Nanobody variants against methylglutaconyl-CoA hydratase

The nanobody covers a patch of loops and helices on a Bacteroidota methylglutaconyl-CoA hydratase, where exposed hydrophobic side chains lie among polar and charged ones.

Target sequence: MNDIVLFEKSNRIGKITLNRPEKRNAMSPELVSGLLEILDRVENEEDVKVVILAAAGKAFCAGADLAYIQKMQEFTPEENLEDSKRLMSLFDRIYNFPKPIIAAVQGHALAGGCGLVTVCDFAFAVPEALFGYTEVRIGFIPALVSVFLQEQIGAAKTQELLLSGDLISAQRAADLGIITESVESDHLMEKVTEFAEKLVEKNSANSMRATKLLLRNIHREERDQKLLLAAKMNAESRSHQDCKDGIAAFLNKETPNW

Starting nanobody: QLQLVESGGGLVQAGGSLRLSCTASGRVLYMGWFRQGPGKEREFVARIFANDNTTYYADSVKGRFTISRDNAKNTLYLQMNSLKSEDTAVYYCAAVGADEFGLGPEDESWGKGTRVTVSS

Predicted structure:
């Protein structure tokens, strides 16, 4: 059995690994559900104080599974809204998780995959990793991530990235505040592990949880309302002809005509 | 796949300088240099990102080597100063291009390499 999401723990650190490397860890329903299930388990692991989110293979996460989204375009608006809310639930779950989560970004993080990095508490990336929110290039929108990203880096930089769909370097992502630090490739896991160990050794588990809770509650009511709006806009965007054309072109390895 | 053509290798005295060039056939997201010395594994030397000109250097070359790009010519340069015998290697150009949508990077493309020999 090939587990699509792996979990192991050691020395009060839980490591969650995205394990769909043959599809660049694209977020299929199975990957999303598996990650939510592992997060529920990890919350109840009393000897896990800090979490690392890692990925197998060359990419960290390439975003939504576009073949799956194409199939969903044939379903009802209500079914697409439910699917969008499930993705919303994943981002919201990571953002509000009651233990620190550190992303170990060994490769490219694109679209919703960049969103997974965006909602982690810390992120360390190899210098060759590229980041971007490329949804507008396929007729889609980066709806869910926009709520979190604008809160983190402000409106001007958020619109620059989300409207252009540009890919940026790990160093640029660090300069903008999307990730914590760019780290040499041979030292990524060493650096992430050292940082996790520091949090385990130096900080109260209760104080880290309470501090994160406080931070997440500062704008919670507005953020929750905007996340529901974003989930609705995500679902609605799937039915626009530009999105159908863009996804079809991508899956057929063709260039869309805008 | 990108086509990469290196040039500029040769024989140089220790303490001397040499400039390598690499021309890419298409649009790149980033380019860089790697090297492989006799009996050694290929190692990273330097990298530059096309959009923001962010650079990275291996510790062994910091302060001595400078990577740069000419966007108009789609050409990568490596200026190597204060050369040492341990810099003797085949130098490879590597680049990552965007897929035709620009949604993500393609796999790395590699040049055939150019030999640098540093004599004492």
């Amino acid at each position: 059995m090939n587990d699509i999401v792996l979990f192991e723990k050691s020395n009060r650190i839980g490591k969650i690994t995205l394990n769909r490397p043959e599809k660049r860890n694209a977020m299929s329903p199975e990957l999303v559900s598996g990650l939510l299930e592992i997060l529920d388990r990890v919350e109840n692991e009393e000897d896990v104080k800090v979490v690392i989110l890692a990925a197998a293979g060359k990419a960290f996460c390439a975003g939504a599974d576009l073949a799956y989204i194409q199939k969903m375009q044939e379903f009802t608006p209500e079914e697409n809204l439910e699917d969008s809310k499930r993705l919303m639930s994943l981002f919201d779950r990571i953002y509000n998780f009651p233990k620190p989560i550190i992303a170990a970004v060994q490769g490219h993080a694109l679209a919703g995959g960049c969103g997974l990095v965006t909602v982690c508490d810390f992120a360390f990336a190899v210098p060759e990793a590229l980041f971007g929110y490329t949804e507008v290039r396929i007729g889609f929108i980066p709806a869910l991530v926009s709520v979190f990203l604008q809160e983190q880096i402000g409106a001007a930089k958020t619109q620059e990235l989300l409207l252009s769909g540009d890919l940026i370097s790990a160093q640029r992502a660090a300069d903008l505040g999307i990730i914590t630090e760019s780290v040499e490739s041979d030292h990524l896991m060493e650096k992430v592990t050292e940082f996790a160990e520091k949090l385990v050794e130096k900080n109260s588990a209760n104080s880290m949880r309470a501090t994160k809770l406080l931070l997440r509650n500062i704008h919670r009511e507005e953020r929750d309302q905007k996340l529901l709006l974003a989930a609705k806009m995500n679902a609605e965007s799937r039915s626009h002809q530009d999105c159908k054309d863009g996804i079809a072109a991508f899956l057929n390895k063709e260039t869309p005509n805008w | 796949q990108l086509q990469l053509v290196e040039s500029g290798g040769g024989l140089v005295q220790a303490g001397g300088s040499l400039r390598l060039s690499c021309t890419a056939s298409g649009r790149v997201l980033y380019m860089g240099w790697f090297r492989q010395g006799p009996g050694k594994e290929r190692e990273f030397v330097a990298r530059i990102f096309a959009n923001d000109n962010t650079t990275y250097y291996a510790d062994s070359v910091k302060g001595r080597f400078t990577i740069s790009r000419d966007n108009a010519k789609n050409t990568l340069y490596l200026q190597m100063n204060s050369l040492k015998s341990e810099d003797t290697a085949v130098y490879y150009c590597a680049a990552v291009g965007a897929d035709e949508f620009g949604l993500g990077p393609e796999d790395e493309s590699w040049g055939k390499g150019t030999r640098v020999t540093v004599s004492s």

Residues are numbered sequentially along each chain, not by an antibody scheme. All structures and outcomes here are computed predictions, not experimental findings. Each variant is made from, and compared with, the current lead, initially the starting nanobody.

1. What happens when the binder changes asparagine 51 to tyrosine in CDR2 and proline 105 to threonine in CDR3? Prediction: The pair is predicted to be very harmful. In the current lead, Asn51 hydrogen-bonds to the backbone of target Leu167, and Pro105 rests on target His108, Leu110 and Leu130. The variant cannot be placed reliably, and neither mutation can be blamed alone.

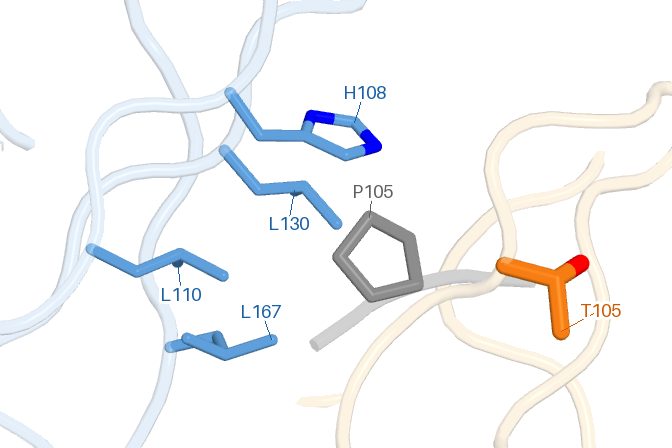
Proline 105 to threonine, with the old side chain gray, the new one orange, and target His108, Leu110, Leu130 and Leu167 blue. Each close-up shows one of several predicted models, with close polar atoms joined by dashes; the text follows the consensus of the predictions, so the two can differ.

2. How does phenylalanine 49 to isoleucine, in CDR2, fare? Prediction: The predicted effect is negative. Phe49 lies against target Leu130 and Ser169, and its flat ring may cover them better than a branched chain can. The variant's placement is too uncertain to confirm this.

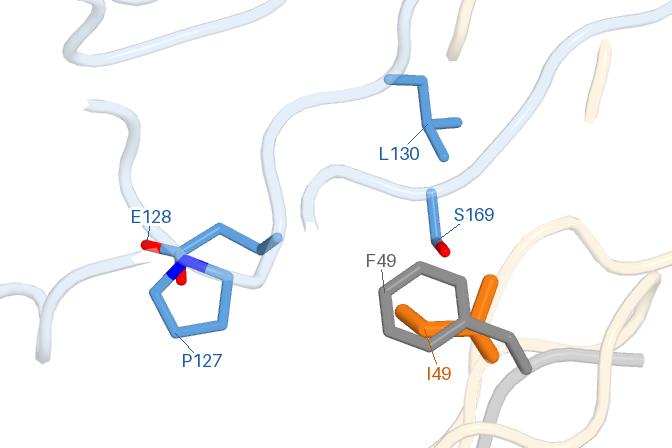
Phenylalanine 49 to isoleucine, with target Leu130 and Ser169.

3. What does glycine 104 to arginine do in CDR3? Prediction: It is predicted to be helpful, and this variant becomes the current lead. Glycine only grazes target Leu110 and Leu167, whereas arginine reaches target Ala62, Leu110 and Phe250 and hydrogen-bonds to the Ala62 backbone. The long side chain probably fills unused space. Binder Asp107 also gains a salt bridge with target Lys58.

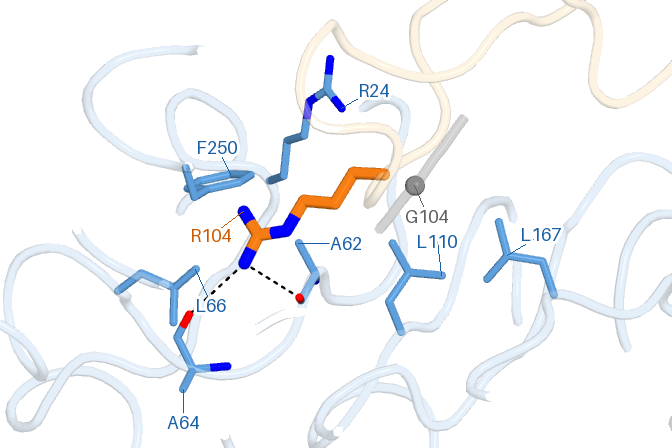
Glycine 104 to arginine, with target Ala62, Leu110, Leu167 and Phe250.

4. What follows from arginine 47 to lysine, just before CDR2? Prediction: The predicted effect is strongly negative. Arg47 lies against target Glu128 and forms a salt bridge with it, while the lysine variant yields no dependable pose. Since the charge is retained, arginine's reach or its broad guanidinium group may be what matters.

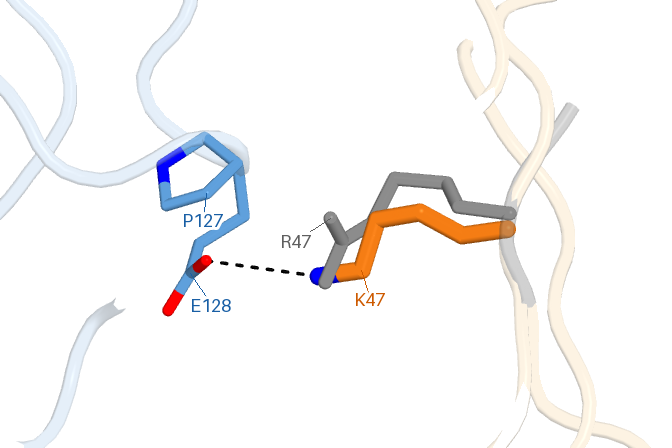
Arginine 47 to lysine, with target Pro127 and Glu128.

5. How does aspartate 107 to glutamine, in CDR3, affect the design? Prediction: This mutation is predicted to be very harmful. Asp107 forms salt bridges with target Arg24 and Lys58, but neutral glutamine merely brushes Lys58. This basic patch appears to need a negative partner.

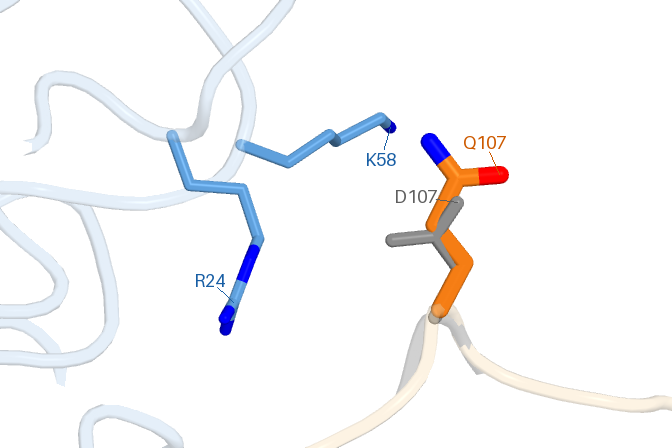
Aspartate 107 to glutamine, with target Arg24 and Lys58.

6. What about aspartate 99 to leucine, also in CDR3? Prediction: The predicted effect is negative. Asp99 hardly meets target Phe250, and leucine makes no lasting contact, so direct interactions explain little. The cost may come from the loop rearranging, as binder Pro105 loses a backbone hydrogen bond to target Arg24 and binder Arg104 approaches the similarly charged target Lys253.

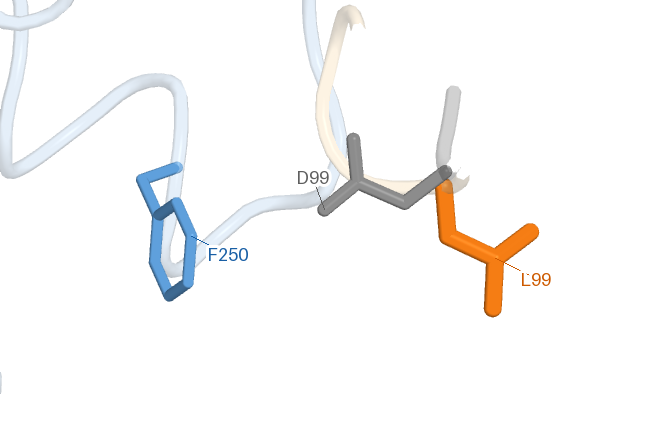
Aspartate 99 to leucine, with target Phe250.

7. What is the effect of tyrosine 56 to asparagine, just after CDR2? Prediction: The predicted effect is strongly positive, making this the current lead. Tyrosine leans on target Gln171 and hydrogen-bonds to its backbone, while asparagine only skims target Pro127. Elsewhere, binder Glu100 gains contact with target Lys253, and binder Arg27 no longer sits near the positive target Arg137. These changes do not fully explain so large a gain; perhaps the bulky ring hinders the binder's seating.

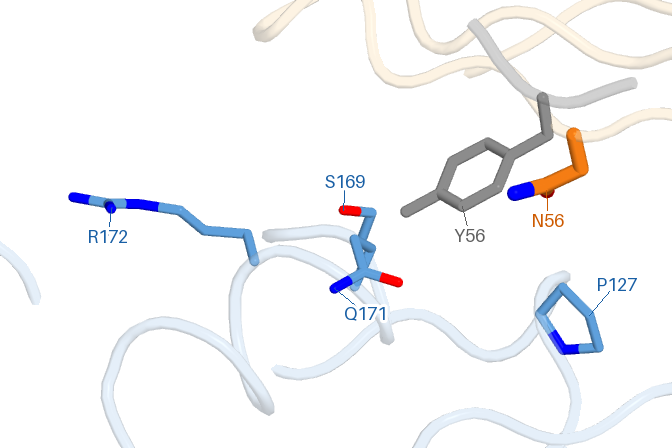
Tyrosine 56 to asparagine, with target Pro127 and Gln171.

8. How does the design respond to glycine 102 to proline in CDR3? Prediction: Proline is predicted to be harmful. It touches target Phe250 and Lys253, but glycine's backbone hydrogen bond to target Arg137 disappears, and binder Leu29 and Tyr30 lose contacts. Proline has no amide hydrogen and restricts the backbone, either of which could unsettle this loop.

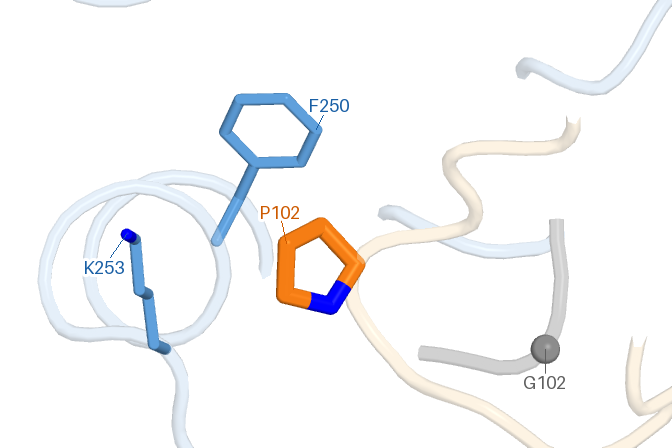
Glycine 102 to proline, with target Phe250 and Lys253 and the old binder laid onto the new pose.

9. What comes of phenylalanine 49 to tryptophan? Prediction: The exchange is predicted to be very harmful. Both rings contact target Leu130 and Ser169, but with tryptophan, binder Tyr30 loses its hydrogen bond to target Glu128 and binder Arg47 stops packing there. The larger ring may displace its neighbours.

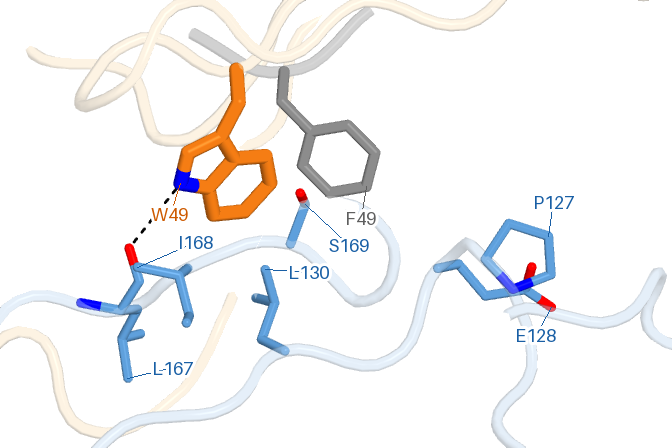
Phenylalanine 49 to tryptophan, with target Glu128, Leu130 and Ser169.

10. What if aspartate 52 to tyrosine in CDR2 accompanies glutamate 100 to lysine in CDR3? Prediction: Together, their predicted effect is negative. Asp52's hydrogen bond to target Ser169 is lost, and tyrosine finds no stable partner. Position 100 trades contact with target Lys253 and a backbone hydrogen bond to target Thr255 for a backbone bond to target Arg137. The whole binder shifts, and the two mutations' contributions cannot be separated.

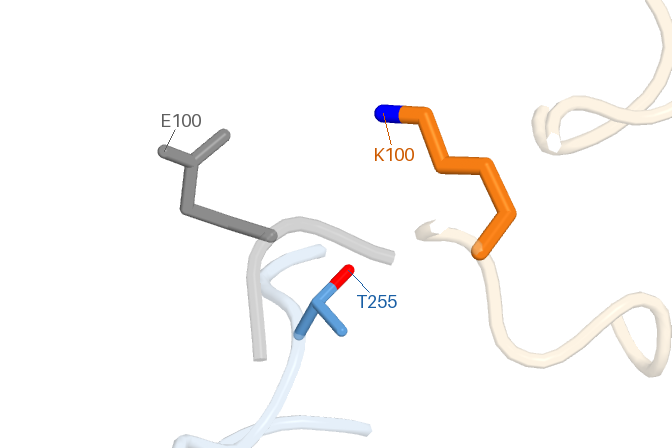
Glutamate 100 to lysine, with target Thr255 and the old binder laid onto the new pose.

11. How does proline 105 to glutamine fare? Prediction: The predicted effect is strongly negative. Proline sits against target His108, Leu110, Leu130 and Leu167, with a backbone hydrogen bond to target Arg24. Glutamine keeps only His108, to which it hydrogen-bonds. That bond apparently cannot replace a compact ring's fit against the leucines.

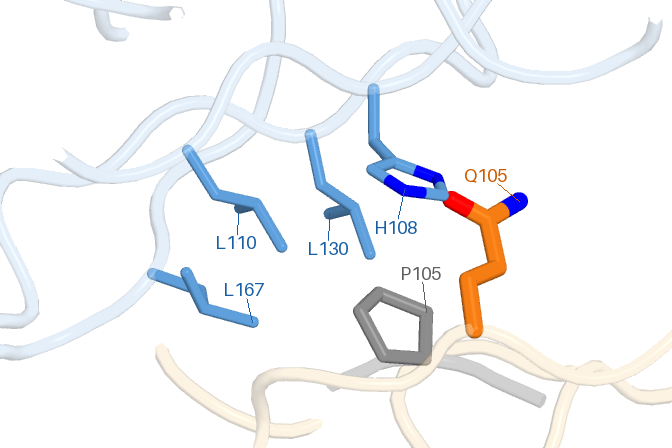
Proline 105 to glutamine, with target His108, Leu110, Leu130 and Leu167.

12. What does threonine 54 to serine do in CDR2? Prediction: It is predicted to be harmless but brings no gain, so the current lead keeps threonine. Thr54 hydrogen-bonds to target Ser169 and touches target Gln171, whereas serine scarcely reaches Ser169. Those contacts seem to contribute little.

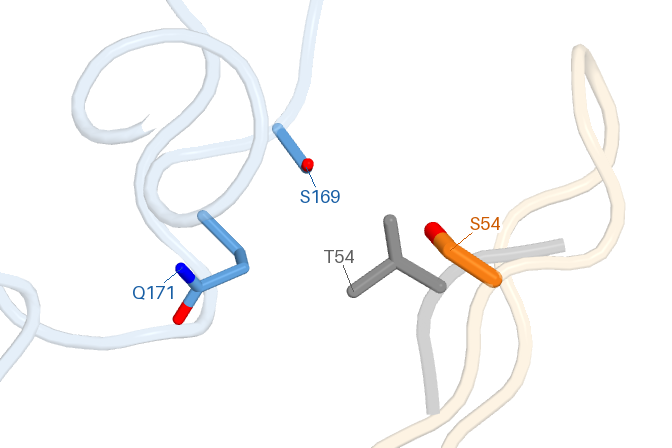
Threonine 54 to serine, with target Ser169 and Gln171.

13. What results from tyrosine 30 to isoleucine, at the end of CDR1? Prediction: The predicted effect is neutral, and the current lead stands. Isoleucine gives up tyrosine's packing on target Glu128 and its hydrogen bond to that residue's backbone, but still meets target Leu130. The hydrophobic contact may be enough here.

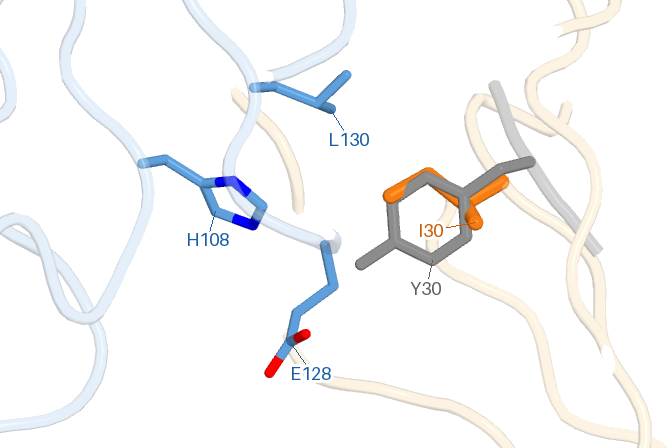
Tyrosine 30 to isoleucine, with target His108, Glu128 and Leu130.

14. How do threonine 54 to serine and asparagine 56 to tyrosine fare together? Prediction: The combination is predicted to be very harmful. Position 54 lets go of target Ser169 and Gln171. Tyr56 presses on target Pro127, which asparagine only skims, and hydrogen-bonds to target Glu184. Because serine alone is harmless in variant 12, tyrosine is the likelier cause despite its added contacts, in agreement with variant 7.

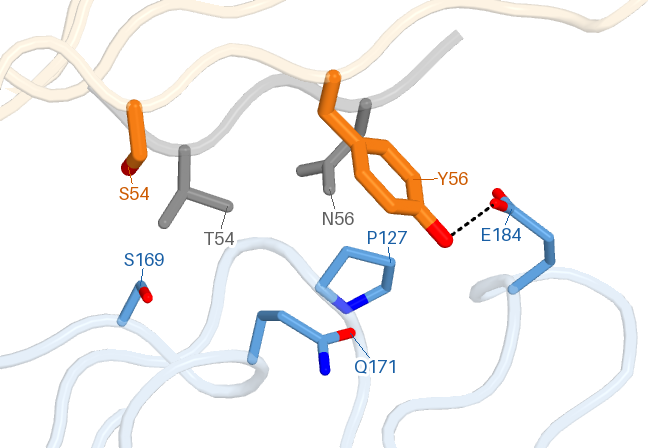
Asparagine 56 to tyrosine and threonine 54 to serine, with target Pro127, Ser169, Gln171 and Glu184.

15. What happens with leucine 29 to histidine in CDR1 and alanine 50 to tryptophan in CDR2? Prediction: The pair is predicted to be helpful and is carried into the current lead. Histidine contacts target Leu130 and Leu167 just as leucine does, and neither residue at position 50 holds a target contact. Binder Phe49 gains contact with target Glu128, while binder Leu103 and Arg104 lose some of theirs, including Arg104's bond to target Ala62. The contacts leave the gain unexplained, and neither mutation can claim it alone.

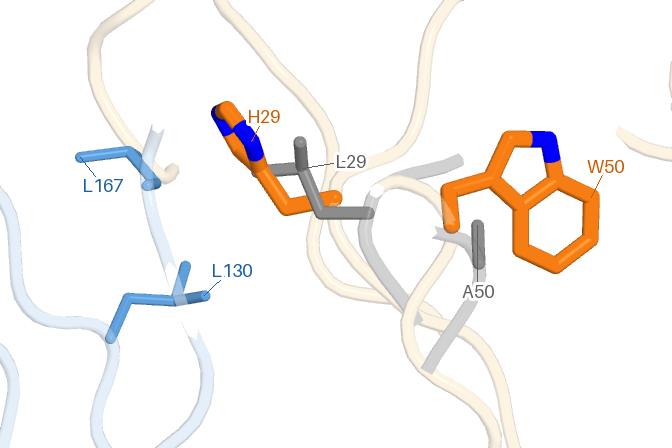
Leucine 29 to histidine and alanine 50 to tryptophan, with target Leu130 and Leu167.

The best design overall is variant 15, which differs from the start by His29, Trp50, Asn56 and Arg104. It ranks far above the starting nanobody, and its interface is predicted with confidence.

Final nanobody: QLQLVESGGGLVQAGGSLRLSCTASGRVHYMGWFRQGPGKEREFVARIFWNDNTTNYADSVKGRFTISRDNAKNTLYLQMNSLKSEDTAVYYCAAVGADEFGLRPEDESWGKGTRVTVSS

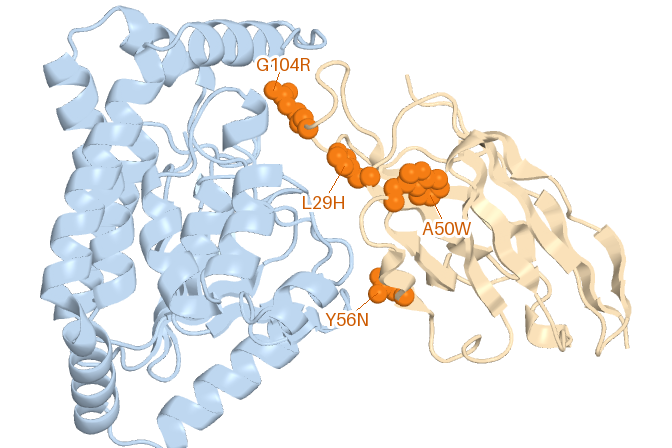
The final complex, with the target pale blue, the binder pale orange and side chains that differ from the start as orange spheres.

The predictions favor a binder that covers this target's hydrophobic patches and pairs with the charges around them. Binder Pro105 fits the target's leucine cluster, Phe49 supplies a suitably sized ring over target Leu130, and Arg104 adds reach toward target Phe250. Binder Phe101 and Leu103, never varied, cover the area around target Arg137 and Ile138. The preferred charges are arginine at 47, facing target Glu128, and aspartate at 107, facing target Arg24 and Lys58.

On the binder, the predictions also favor the smaller asparagine at 56, glycine at 102, aspartate at 99, and His29 together with Trp50, while positions 30 and 54 tolerate the smaller residues tried. They argue against tyrosine at 56, isoleucine or tryptophan at 49, lysine at 47, proline at 102, a polar side chain at 105 and loss of the charge at 107.